Researcher: The target is the mannose-specific IIA component of a PTS system from Erysipelotrichaceae.

Target sequence (residues unprefixed): MRKILIASHGKFAEGVVDTVTFFAGEQNISFICAYIDNQSLQEKIEVALQDIKEEDELVIFTDLLGGSVNRAFLPYLQRQHTHIITGVNLAVILEIVAKQDDYLMNEEVNAIVNEAQKQLVYLNCYEVMTSEDDE

Starting antibody Fv (heavy H: and light L:, each numbered sequentially): VH: EVKLEESGGGLVQPGGSMKLSCVASGFNFKGSDMNWVRQSPEKGLEWVAEIDPENDDEGTHYAESVKGRFTISRDDSKSSVYLQMNNLRPEDTGIYYCTRRFSTSFDYWGQGTLVTVSA VL: DIVLTQSPASLAVSLGQRATISCRASESPNGNGPVIINWFQQKPGQPPKLLIYSTTNLASGVPARFSGSGSGTDFSLNIHPMEEDDIAMYFCQQSLILPTTFGGGTKLEIK

Modeller: Every structure and effect described here comes from computational prediction, not measurement.

Researcher: Suppose we introduce H:F102P+L:N32R. H:F102 packs against target L64, and L:N32 grazes L77. What happens to binding?

Modeller: Predicted binding decreases. Proline hardly reaches L64, and arginine only brushes L74, L77 and Q78. Hydrogen bonds from H:R101 and H:T104 to the backbone of G66 and L65 disappear, perhaps because proline reshapes CDR-H3.

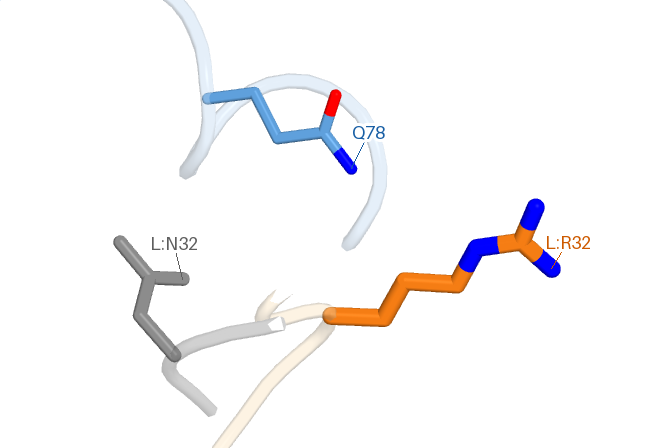
L:N32R near Q78, with the old binder overlaid on the new pose; close-ups show old side chains gray, new ones orange and target residues blue. In every panel, a dashed line is a polar contact in that particular model; the discussion ignores those that don't recur across predictions.

Researcher: H:S103 hydrogen-bonds to the L65 backbone. Is binding preserved, improved or reduced following H:S103H+L:N32I?

Modeller: Sharply reduced, in the prediction. L:I32 packs against L77 and H:H103 against L64, but H:F102 loses L64 and the same two hydrogen bonds break. Histidine may be too bulky here.

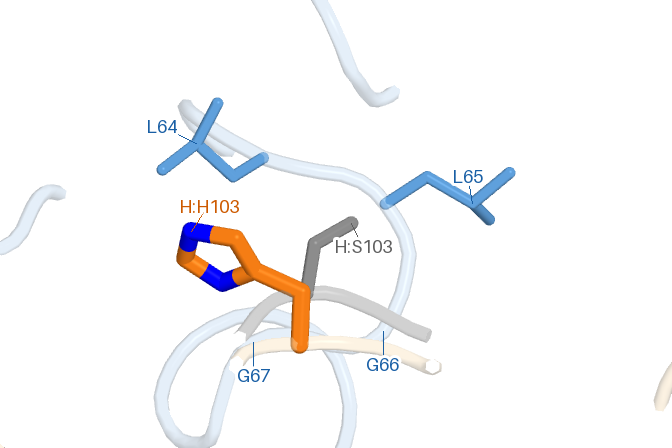
H:S103H beside target residues L64 to G67.

Researcher: H:N55 has no steady contact, while H:T104 rests on L65 and bonds to it backbone to backbone. Is H:N55L+H:T104I+L:N32I better, worse or the same as the starting design?

Modeller: Better, as modelled, so it becomes the incumbent. H:L55 reaches D37, H:I104 keeps the backbone bond, and L:I32 lies against L77 and Q78. The added packing plausibly outweighs losing the H:D52 salt bridge to R71 and the L:N30 contacts with L74 and Q78, though no single substitution can be credited.

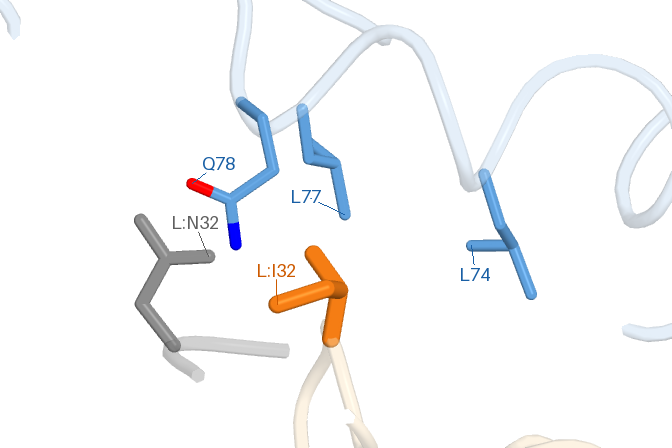
L:N32I with L74, L77 and Q78, the old binder overlaid on the new pose.

Researcher: H:E50 forms a salt bridge with R71, L:I36 touches L65, and L:L96 touches L74. What does H:E50D+L:I36V+L:L96P do?

Modeller: Expected binding falls steeply. Aspartate still pairs with R71, but valine loses L65 and proline only skims the surface. Despite new contacts elsewhere, the H:R101 bond to G66 goes too. Shrinking two hydrophobic side chains probably leaves the target's leucines poorly covered.

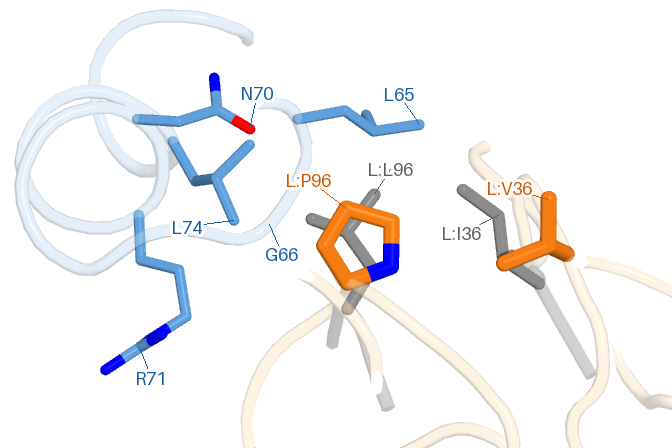
L:L96P and L:I36V with L65, G66, N70, R71 and L74.

Researcher: H:I104 holds the backbone bond to L65, and L:P29 has no stable contact. Does H:I104P+L:P29V preserve, improve or reduce binding?

Modeller: It greatly reduces predicted binding. H:P104 sits against G66 without that bond, possibly because proline has no backbone NH to donate. H:R101 loses its G66 bond, L:I32 leaves L77, and L:V29 gains nothing.

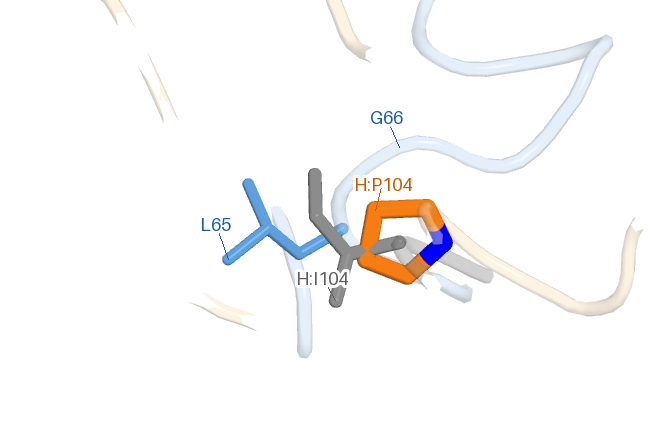
H:I104P beside L65 and G66.

Researcher: H:D33 makes a salt bridge with R71, and L:I32 covers L77 and Q78. How does H:D33H+L:I32L compare with the incumbent?

Modeller: It is predicted to be worse. Histidine trades the salt bridge for a hydrogen bond and packing with S68, and leucine keeps only Q78. Either the lost charge pair or the poorer fit could be responsible.

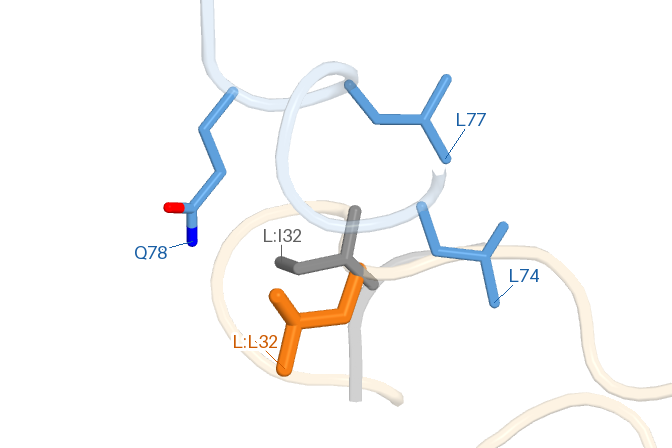
L:I32L with L74, L77 and Q78.

Researcher: Take those R71 and L65 partners again, H:D33 and H:S103. What happens with H:D33Y+H:S103N?

Modeller: Computed binding drops heavily. The mutant has no reliable pose, so contacts cannot explain it. Removing an acid and enlarging position 103 are both suspects.

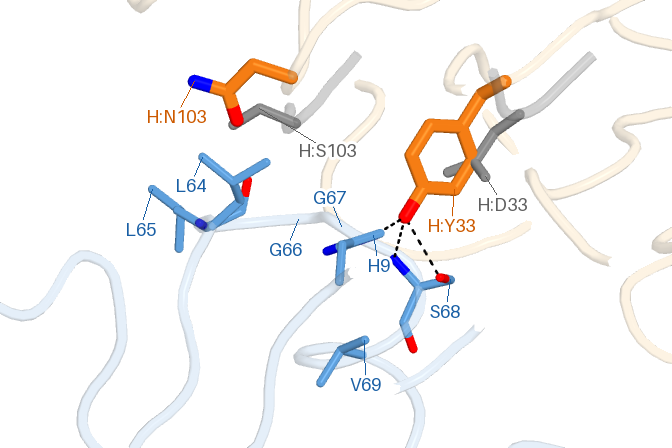
H:D33Y and H:S103N with target H9 and L64 to V69.

Researcher: H:S103 and H:I104 both bond to the L65 backbone. Is binding preserved, improved or reduced after H:S103I+H:I104S?

Modeller: Strongly reduced, by prediction. H:I103 contacts L64 and G66, and its backbone bonds to R71, but H:S104 barely meets the target. Both L65 bonds vanish, along with the H:R101 bond to G66 and packing by H:F102 and L:I32. Bulk at 103 again seems to displace the loop.

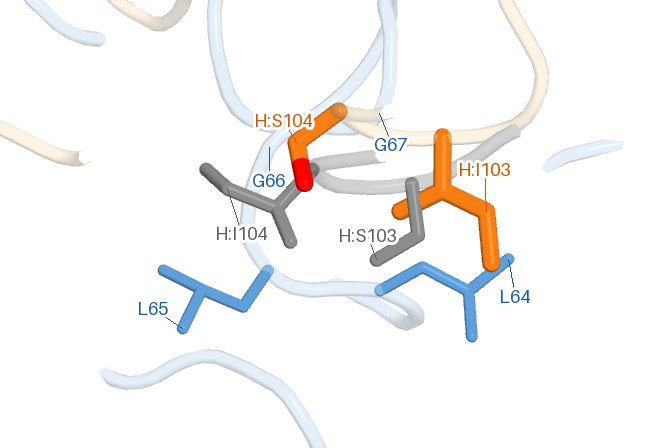
H:S103I and H:I104S along L64 to G67.

Researcher: H:E50 pairs with R71, and H:P53 rests on Y35. Is H:E50W+H:P53M better, worse or the same?

Modeller: Worse, as modelled. Tryptophan packs against R71, methionine contacts target H9 instead of Y35, and H:L55 leaves D37. The new packing apparently cannot replace the salt bridge and the original CDR-H2 fit.

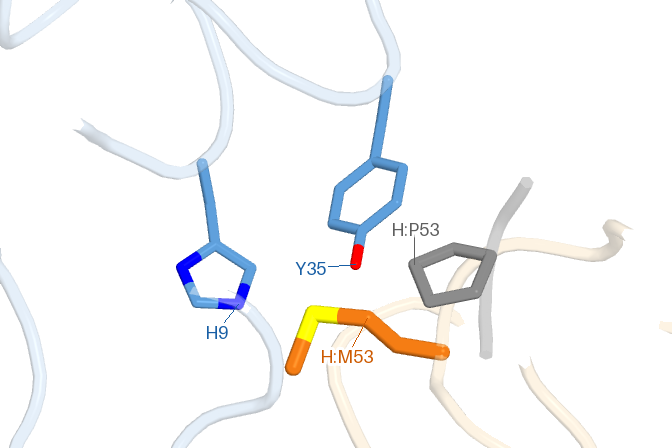
H:P53M with target H9 and Y35.

Researcher: Suppose we introduce H:S103G+L:G33T, where the serine bonds to L65 and the glycine just brushes L77. What happens?

Modeller: Predicted binding increases, and this mutant becomes the incumbent. H:G103 lightly touches L64 through G67, while L:T33 packs against L74 and L77. Glycine may let the loop sit close, and threonine adds a methyl group for the leucines to meet. Either could supply the gain, but the serine's bond appears dispensable.

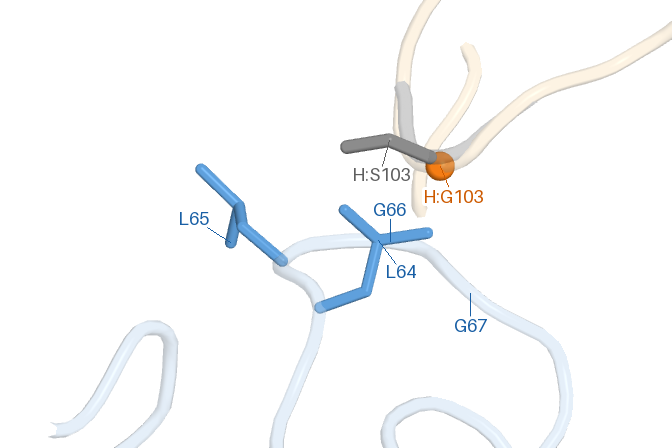
H:S103G along L64 to G67.

Researcher: H:E58 hydrogen-bonds to S40 near the like-charged E43, H:F102 covers L64, and H:I104 bonds to L65. Does H:E58Y+H:F102L+H:I104Q preserve, improve or reduce binding?

Modeller: The prediction is reduced binding. Tyrosine barely reaches S40, leucine retains L64, and glutamine lies against L65 and G66 without the backbone bond. Losing hydrogen bonds probably costs more than relieving the repulsion returns.

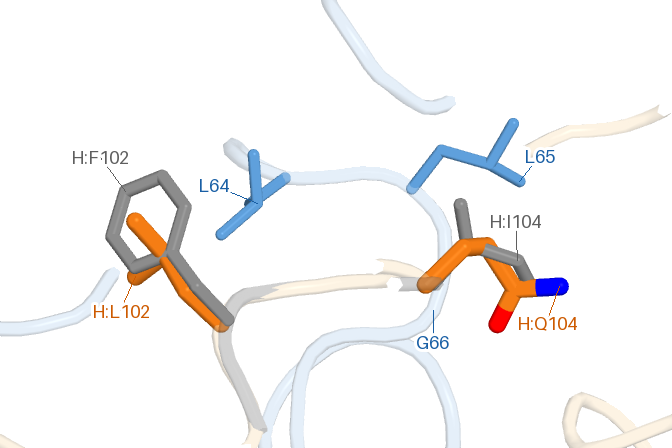
H:I104Q and H:F102L with L64, L65 and G66.

Researcher: H:D52 now packs against S68, and L:N30 against Q78. How does H:D52L+L:N30D compare with the incumbent?

Modeller: It is predicted to be better and takes over as incumbent. Both new residues keep the same partners, so contacts do not explain the gain. One possibility is that an aspartate no longer paired with R71 is costlier to bury than leucine.

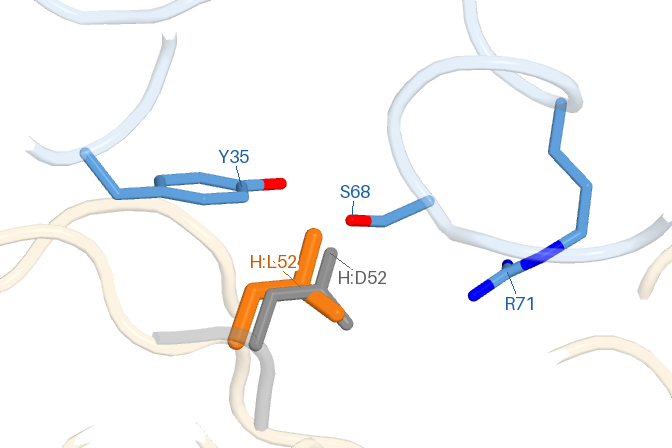
H:D52L with Y35, S68 and R71.

Researcher: H:G103 skims L64 through G67, and L:I32 meets L77 and Q78. What happens to binding with H:G103L+L:I32L?

Modeller: Modelled binding decreases sharply. L:L32 keeps both partners. H:L103 takes L64 from H:F102, and the H:R101 and H:I104 bonds to the target backbone break. L:L96 gains R71, but the pattern again suggests crowding at 103.

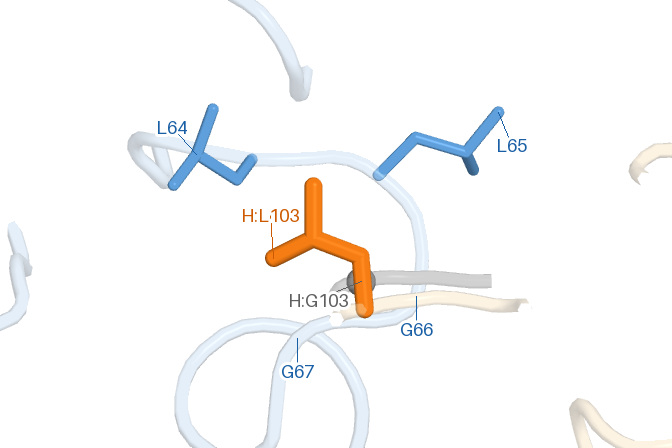
H:G103L along L64 to G67.

Researcher: H:R101 bonds to the G66 backbone and packs against R71 despite their like charges, while L:D30 touches Q78. Is binding preserved, improved or reduced following H:R101Y+L:D30H?

Modeller: Greatly reduced, in the prediction. Tyrosine keeps the G66 bond and R71 packing, and histidine keeps Q78. H:I104, however, swaps its backbone bond for packing on L65 and G66. That shift may matter more than removing the repulsion, though L:H30 could also contribute.

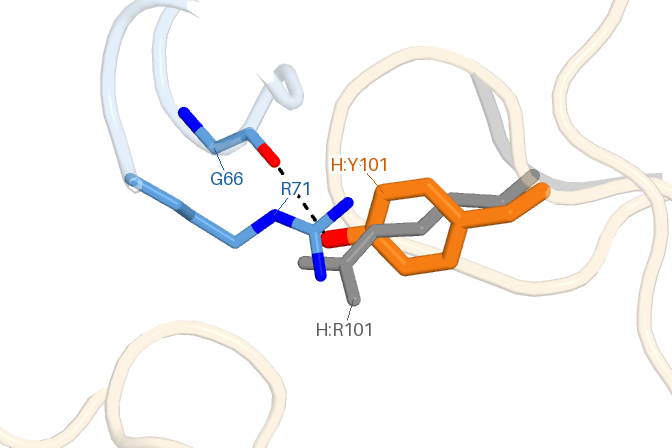
H:R101Y with G66 and R71.

Researcher: H:L52 sits on S68, and L:I32 on L77 and Q78. Is H:L52D+L:I32N better, worse or the same?

Modeller: Worse, as computed. Aspartate still touches S68, but asparagine holds only L77, and H:E58 regains its S40 bond while approaching E43. Reverting both residues suggests that at least one of these sites prefers a hydrophobic side chain.

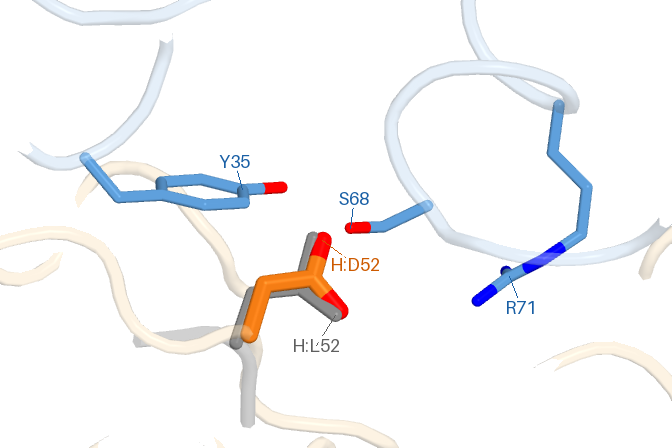
H:L52D with Y35, S68 and R71.

Researcher: Which design is best overall?

Modeller: The incumbent, carrying H:D52L+H:N55L+H:S103G+H:T104I+L:N30D+L:N32I+L:G33T. It has a confidently modelled interface and is predicted to bind far better than the start.

Its sequence is: VH: EVKLEESGGGLVQPGGSMKLSCVASGFNFKGSDMNWVRQSPEKGLEWVAEILPELDDEGTHYAESVKGRFTISRDDSKSSVYLQMNNLRPEDTGIYYCTRRFGISFDYWGQGTLVTVSA VL: DIVLTQSPASLAVSLGQRATISCRASESPDGITPVIINWFQQKPGQPPKLLIYSTTNLASGVPARFSGSGSGTDFSLNIHPMEEDDIAMYFCQQSLILPTTFGGGTKLEIK

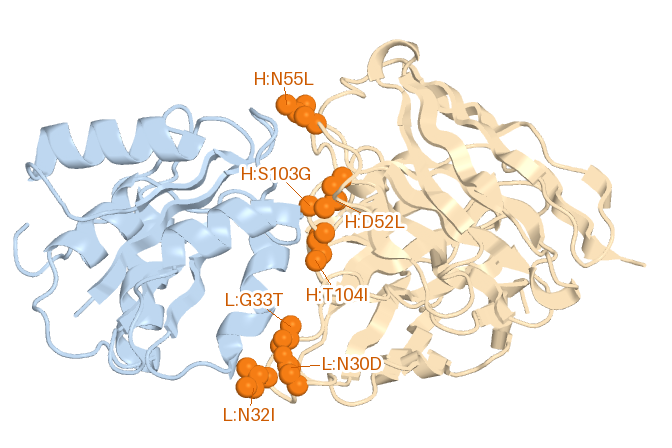
The whole final complex, target pale blue and binder pale orange, with side chains that differ from the start as orange spheres.

Researcher: What does this target want from a binder?

Modeller: The predictions favor acids at H:33 and H:50 to pair with R71, and a CDR-H3 that fits closely along L64 to G67. There, H:F102 covers L64, H:R101 bonds to the G66 backbone, H:I104 bonds to the L65 backbone, and H:103 stays tiny.

Around that core, they favor nonpolar packing: L:I36 on L65, and L:I32, L:T33 and L:L96 on the L74 to Q78 helix, with L:D30 also touching Q78. In CDR-H2, H:L52 meets S68, H:P53 meets Y35, and H:L55 meets I36 and D37. H:E54, never varied, packs against Y35 and S40 and bonds to the L41 backbone.

They disfavor anything larger than serine at H:103, proline at H:102 or H:104, replacing R71's acidic partners with aromatic rings, and trimming L:I36 and L:L96. Because every mutant combines substitutions, these preferences remain inferences, best supported at H:103, where the pattern repeats.